Designing a minibinder against a DUF2796 protein

A phenylalanine on a target helix marked this site, with lysines on the same helix and the open edge of a β-sheet alongside. The target was a DUF2796 domain-containing protein from Bacteriovoracaceae, and the binder had 71 residues. All structures and binding effects described here were inferred by computation, not observed.

Target: MKTASMIALVSLLISSNSFSNEHGHSLGSHEHGSIQVGIAIEGSSAEIDIDGPAESFLGFEYAPKTSKEKKIFKDFQTKWTQNLESMIAFDKQLNCKVTEASFEQEVEKEEVESKTKANEKKESGVHSDIEAKAKITCAKNISGSMLTISLKKVFKNIKKLTVEVVGADTKKVEITQAVQSFKI

Starting binder: SDEDLDVIDDLMDLLLEDFSPSQGALVVDLKPDGKLVVSYNPNGPTPEMLAARERYAERRRRHRERRQRRQ

Co-folded model of the target and the binder:
């Protein structure tokens, strides 16, 4: 019975029926260099959702084609799936582990957006966003602990970085330093 | 497109190059809407990840058949 509730937690974190985004409106994430991080906390579990322009993470907004671009993509993949704590670190005393990690990027041309000349700006402003997600399980309750964000240290192209933590309360923090810690 | 599959194959090879099964499962999927999805689970592949792997394998098989017909 308790295992079935884990699926519902994913849905809560992302409000991921971003089908509302099908209206062509995406706040924050369409600003150049602006990254939004959502972190949902329930007891000893957390779910992380990052959304932002691919340029902020990769330095380009198209599918990787050259050896250099593919290596950059691999470095991002390795950081997100194997070294998440170098970017988003929970307090070490919690003994947190990543139980799932994923990310996605548009790599094929979207046919719908190139249909009309009236939307010529779409092609020049075609957003190749990265949406990255992770599930975290800790040995202890997470509420009230220190969270350390190092995303600006790792990714130099990030201009504006906002972290929203949703747990018993909601806390929104603008990250202005390369490494910044705050109580969640 | 067929050219995109070749690019994706090269990328998949690079992503998996240093990845050992003892680290868990890493799956790369190309969704119909053109999104490349990379998924990782330290405890092995989920049913969803296995399904994604199967979908990509089928796309590669159809691609090979098309190329063979052109000879």
């Amino acid at each position: 019975m308790k295992t079935a509730s884990m699926i519902a937690l994913v849905s809560l974190l992302i409000s991921s029926n971003s089908f509302s985004n099908e209206h062509g409106h995406s706040l924050g994430s369409h600003e150049h260099g602006s990254i939004q991080v959502g972190i949902a906390i329930e007891g000893s579990s957390a779910e992380i959702d990052i959304d932002g322009p691919a340029e902020s993470f990769l330095g380009f907004e198209y599918a990787p084609k050259t050896s250099k671009e593919k290596k950059i993509f691999k470095d991002f993949q390795t950081k997100w799936t194997q070294n998440l704590e170098s970017m988003i670190a929970f307090d070490k005393q919690l003994n947190c582990k990543v139980t799932e990690a994923s990310f996605e990027q548009e790599v094929e041309k979207e046919e719908v957006e190139s249909k009309t000349k009236a939307n010529e700006k779409k092609e020049s402003g075609v957003h190749s966003d990265i949406e990255a997600k992770a599930k975290i399980t800790c040995a202890k309750n997470i509420s009230g602990s220190m969270l350390t964000i190092s995303l600006k240290k790792v990714f130099k192209n990030i201009k504006k970085l906002t972290v929203e933590v949703v747990g018993a309360d909601t806390k929104k923090v603008e990250i202005t330093q390369a490494v910044q810690s705050f109580k969640i | 497109s067929d050219e995109d599959l070749d690019v994706i194959d090269d990328l998949m090879d690079l992503l998996l190059e240093d990845f050992s099964p003892s680290q868990g499962a890493l799956v790369v999927d190309l969704k119909p809407d053109g999104k490349l999805v990379v998924s990782y689970n330290p405890n092995g592949p989920t049913p969803e990840m296995l399904a994604a792997r199967e979908r990509y394998a089928e796309r590669r098989r159809r691609h090979r058949e098309r190329r063979q017909r052109r000879q």

The binder's first helix lay against target K70, F73, K74 and Q77, while its second strand paired with the target's sheet through backbone hydrogen bonds. Each variant was made from, and compared with, the best design so far, called the parent sequence. Replacements always refer to the binder.

Variant 1. L to E at position 14 and L to I at position 15 were predicted to improve binding. On the first helix, L14 had rested against target K70 and K74, and E14 formed salt bridges with both. I15 kept the leucine's contacts with target F73, K74 and Q77. An acid between two lysines was a plausible source of the gain, although neither replacement was tested alone. This variant became the parent sequence.

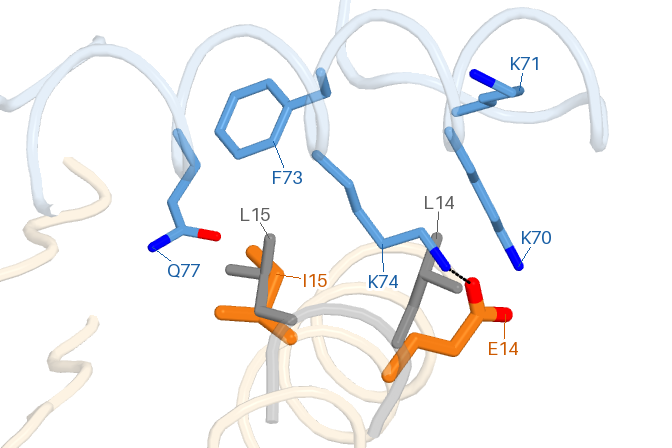
L to E at position 14 and L to I at position 15 near target K70, F73, K74 and Q77, with old side chains gray, new ones orange and target residues blue. In every panel, a dashed line is a polar contact in that particular model; the description keeps to bonds found in a majority of the models.

Variant 2. Here is what D to G at position 4 and E to D at position 48 did: they left predicted affinity about the same. D4, on the first helix, had only grazed target K65, and G4 had no stable contact. Position 48, on the second helix, engaged the target with neither acid. The parent sequence was kept.

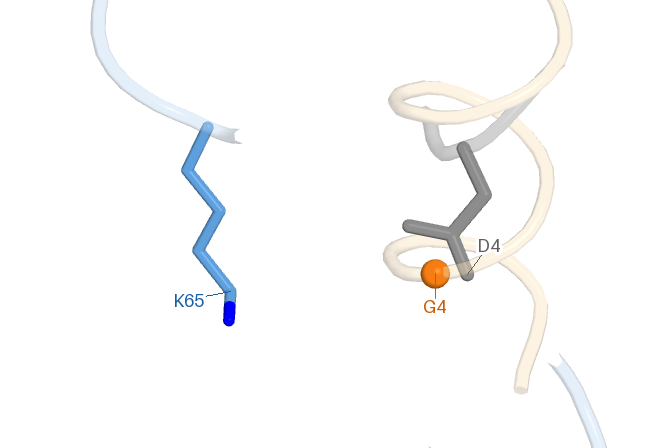
D to G at position 4, with target K65.

Variant 3. Y to F at position 40 and E to K at position 48 weakened predicted binding. On the second strand, F40 preserved the tyrosine's packing against target T81 and its backbone bond to A101, while K48 stayed off the target. Binder V38 lost touch with target Q77, but the contacts did not clearly explain the decline. Both replacements were dropped.

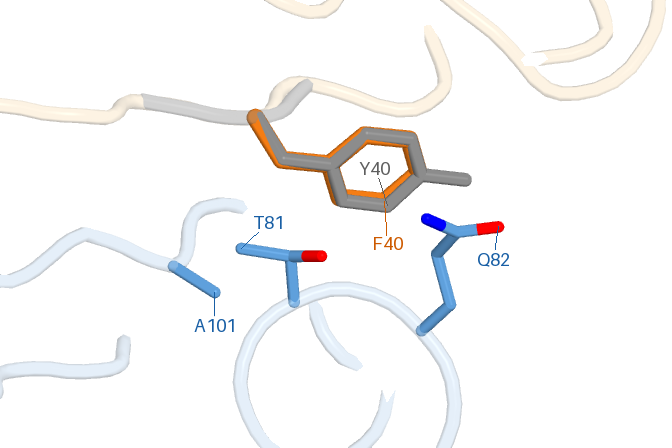
Y to F at position 40, with target T81, Q82 and A101.

Variant 4. With E to W at position 14 and N to K at position 41, modelled affinity fell far below that of the parent sequence. The binder took a different pose, in which W14 lay against target P64, K70, F73 and K74 but could form no salt bridges. On the second strand, K41 lost the asparagine's faint contact with target T99 and E100. Added bulk apparently did not make up for these losses.

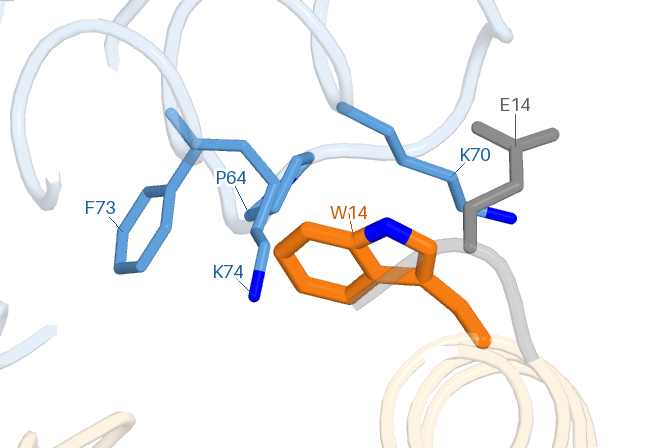
E to W at position 14, with target P64, K70, F73 and K74 and the old binder laid onto the new pose.

Variant 5. A note on Q to Y at position 23 and S to T at position 39: together they lowered expected affinity. In a loop, Y23 lost the glutamine's light touch on target Q82. On the second strand, T39 packed against target E100 and S102, where serine had only brushed A101 and S102. Binder L26 also left target T81, but no single cause stood out.

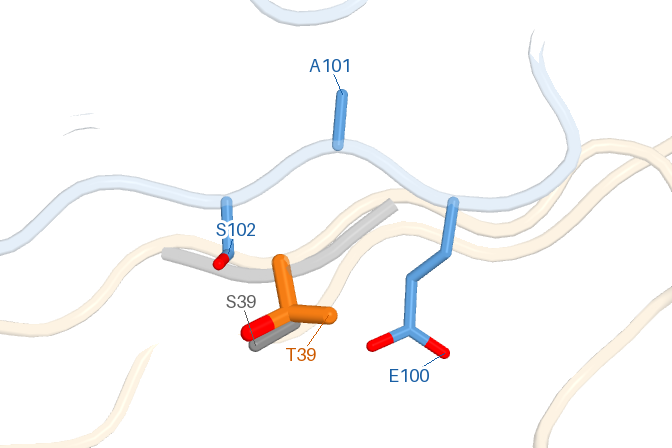
S to T at position 39, with target E100, A101 and S102.

Variant 6. G to R at position 34 and T to Y at position 46 were predicted to impair binding severely. G34, at the start of the second strand, had made backbone bonds to target V107 and E108. R34 kept only the first, while resting against V107 and K109. Loop residue Y46 leaned more firmly on target E100, but binder E14 lost its salt bridges. The strand pairing may have needed glycine's small size and flexibility.

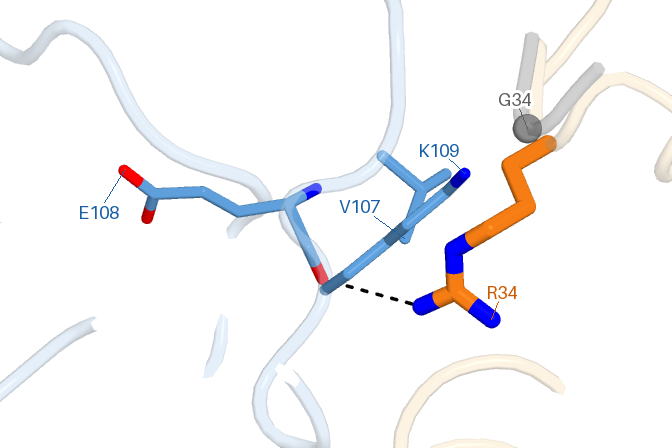
G to R at position 34, with target V107, E108 and K109.

Variant 7. Here is what L to Y at position 11 and L to V at position 36 did: they sharply lowered predicted affinity, and the binder could not be placed reliably. L11 on the helix had contacted target P64, K70 and F73, and L36 on the strand had contacted F73 and V107. Enlarging one leucine while shortening the other may have spoiled the fit around that ring.

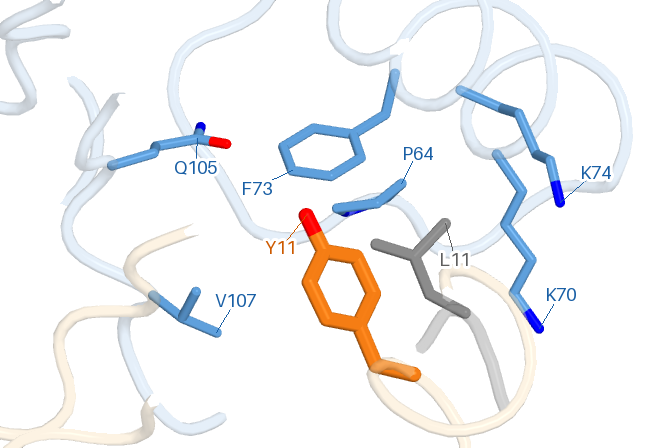
L to Y at position 11, with target P64, K70, F73 and K74.

Variant 8. L to E at position 30 and E to I at position 48 greatly weakened modelled binding. L30, on the first strand, had brushed target V107 and E108, whereas neither new residue held a contact. Binder G34 lost its backbone bond to target V107. A charge in place of leucine may have unsettled this end of the sheet, though I48 could also have contributed.

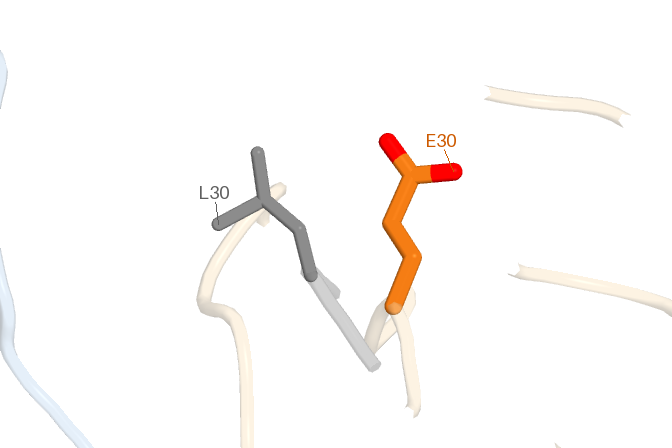
L to E at position 30, with the old binder laid onto the new pose and no target residue close enough to draw.

Variant 9. With S to R at position 1 and L to Y at position 11, predicted affinity decreased relative to the parent sequence. R1 lost a marginal contact with target E108. In a shifted pose, Y11 left target P64, K70 and F73 for A63, Q105 and V107, hydrogen-bonding to Q105, and binder E14 lost its bridge to target K74. Together with variant 7, this suggested that tyrosine fitted the leucine's place poorly.

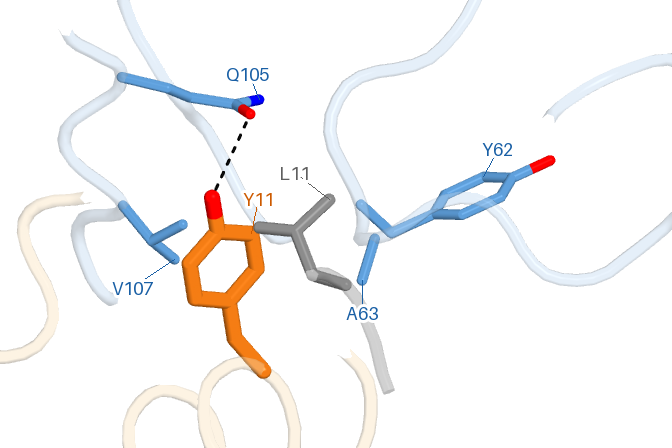
L to Y at position 11, with target Y62, A63, Q105 and V107 and the old binder laid onto the new pose.

Variant 10. A note on K to M at position 35 and V to Q at position 38: expected affinity dropped steeply, and no dependable pose emerged. On the second strand, K35 had formed a salt bridge with target E104, and V38 had nestled against target Q77 and F103. The pair removed a matching charge and put a polar group at a nonpolar contact, either of which might have been costly.

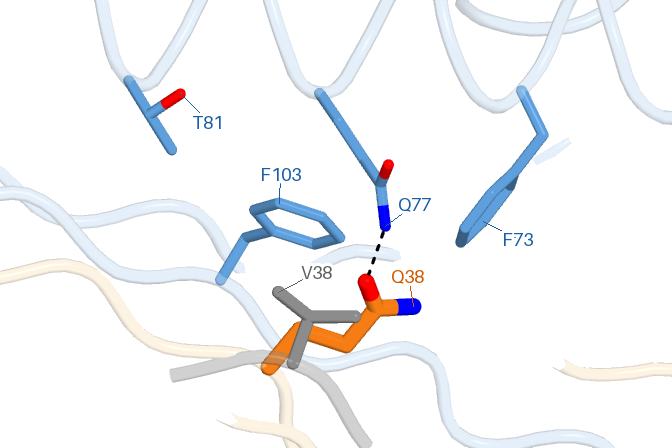
V to Q at position 38, with target F73, Q77, T81 and F103.

Variant 11. I to V at position 15 and L to K at position 36 impaired computed binding by a wide margin. The shorter V15 kept target K74 and Q77 but no longer reached F73. K36 gave up target F73, V107 and the backbone bond to Q105, and merely grazed E104. Losing both contacts with the ring again pointed to the value of nonpolar packing there.

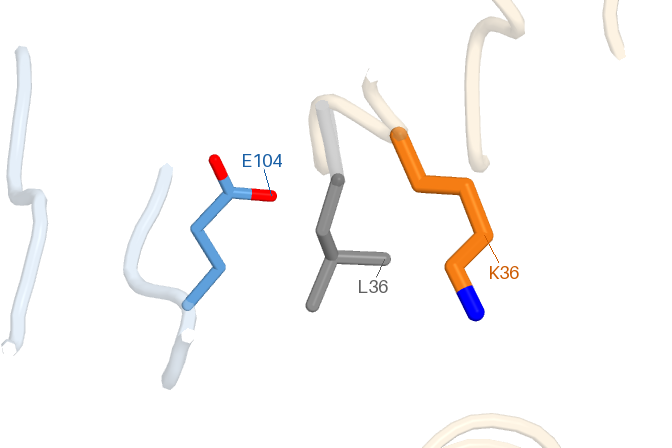
L to K at position 36, with target E104 and the old binder laid onto the new pose.

Variant 12. Here is what I to L at position 15 and Y to W at position 40 did: they lowered computed affinity. L15 touched the same target residues as isoleucine. W40 kept target T81 and A101 and added Q82 and V98, but binder E14 lost both salt bridges. The larger ring or the restored leucine may have nudged the helix. None of variants 3 to 12 was carried forward.

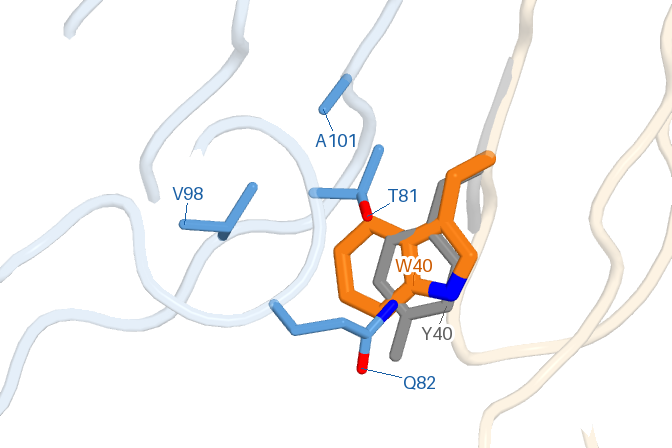
Y to W at position 40, with target T81, Q82, V98 and A101.

Variant 13. D to H at position 33 and N to D at position 41 greatly weakened predicted binding and left the pose uncertain. The original residues flanked the strand pairing, with D33 lightly touching target E106, E108 and E110, and N41 grazing T99 and E100. Such faint contacts did not explain so large a loss, and the parent sequence stayed.

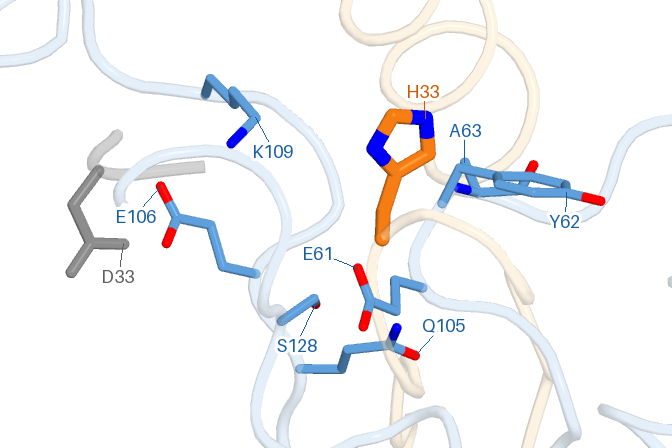
D to H at position 33, with target residues including Q105, E106 and K109 and the variant laid onto the earlier pose.

Variant 14. With D to Q at position 9 and S to E at position 22, modelled affinity increased relative to the parent sequence. Neither position, one on the first helix and one in a loop, held a target contact before or after. Binder D4 and I8 gained packing on target A63 and P64, respectively, while the salt bridges from E14 to target K70 and from D18 to target K74 disappeared. The benefit was presumably indirect, and this variant became the parent sequence.

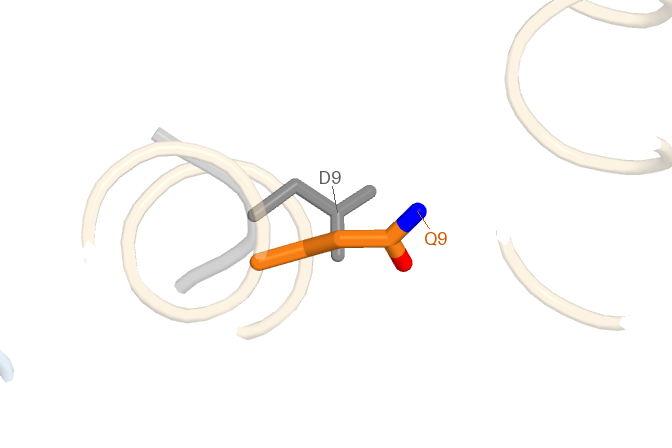
D to Q at position 9, with no target residue close enough to draw.

Variant 15. A note on D to E at position 29 and P to F at position 45: they left expected affinity roughly as it was. These first-strand and loop positions stayed clear of the target. A shift in pose restored the two salt bridges just lost but cost packing on target A63, perhaps an even trade. The parent sequence was retained.

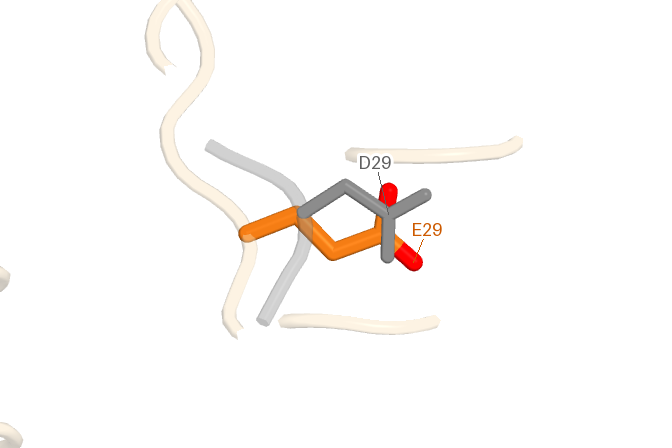
D to E at position 29, with no target residue close enough to draw.

Variant 16. V to T at position 27 and P to F at position 45 were predicted to make little difference to binding. Position 27, on the first strand, lacked a lasting target contact with either side chain, as did position 45. Binder D18 regained target K74, while D4 and I8 lost some packing. Neither replacement was kept.

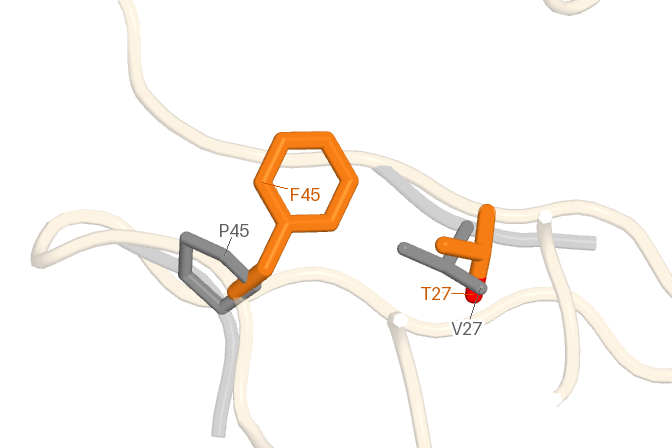
V to T at position 27 and P to F at position 45, with no target residue close enough to draw.

Variant 17. Here is what D to G at position 4 and Y to F at position 40 did: they kept predicted affinity about level. G4 gave up a salt bridge with target K65 and most of the contact with A63. F40 retained target T81, Q82 and A101. The hydroxyl therefore seemed dispensable here, hinting that K48 had been the liability in variant 3. The parent sequence stayed.

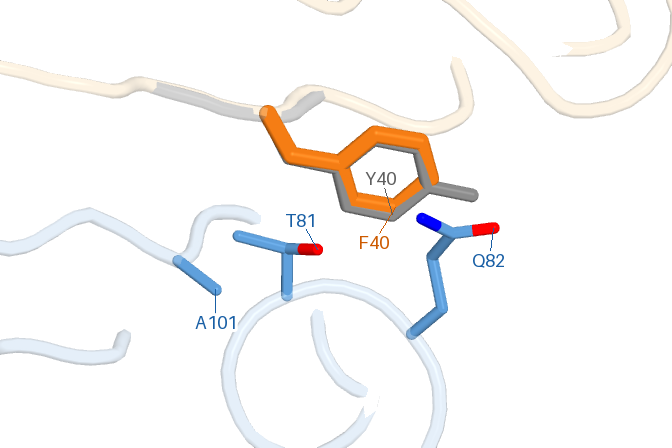
Y to F at position 40, with target T81, Q82 and A101.

Variant 18. V to I at position 7 and Q to L at position 23 left modelled binding essentially unchanged. On the first helix, I7 rested against target K65 as valine had, and L23, like glutamine, only skimmed target Q82. The extra hydrocarbon found no new partner, and neither replacement was kept.

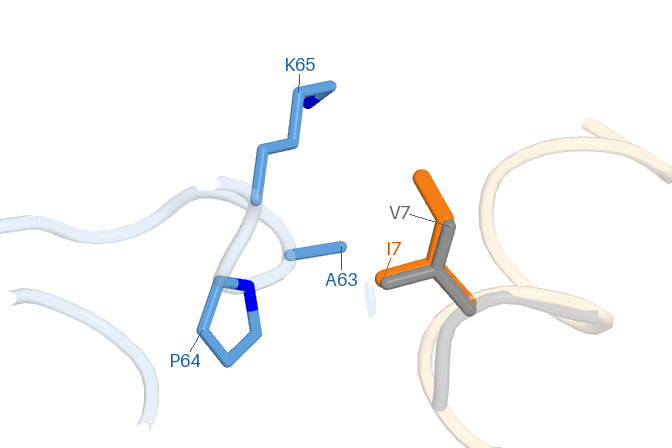
V to I at position 7, with target A63, P64 and K65.

The best design was variant 14, carrying Q9, E14, I15 and E22. Its interface was modelled with confidence, and its predicted binding was far better than that of the starting binder.

Final binder: SDEDLDVIQDLMDEILEDFSPEQGALVVDLKPDGKLVVSYNPNGPTPEMLAARERYAERRRRHRERRQRRQ

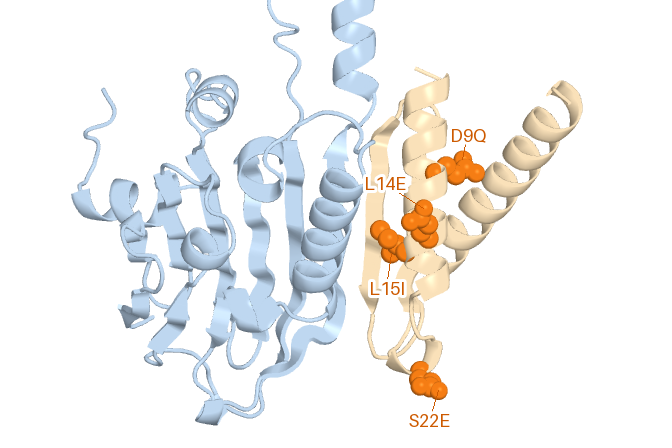
The final complex, with the target pale blue, the binder pale orange and side chains that differ from the start as orange spheres.

Because replacements came in pairs, the preferences at single positions remained inferences. The predictions favored medium-sized aliphatic side chains around target F73 and V107: leucine at binder positions 11 and 36 and isoleucine at 15. Beside them, they favored glutamate at 14, paired with target K74.

Along the target's sheet, they favored unbroken backbone pairing from binder positions 34, 36, 38 and 40 to target V107, Q105, F103 and A101. That strand did best with glycine at 34, lysine at 35 facing target E104, valine at 38 against target F103, and tyrosine or phenylalanine at 40 over target T81 and Q82.

The predictions argued against large rings at 11 and 14, tryptophan at 40, bulk at 34, a shorter side chain at 15 or 36, and polar or charged groups at 30, 36 and 38. Positions with little target contact also called for care, since replacements there accompanied both gains and losses in predicted binding.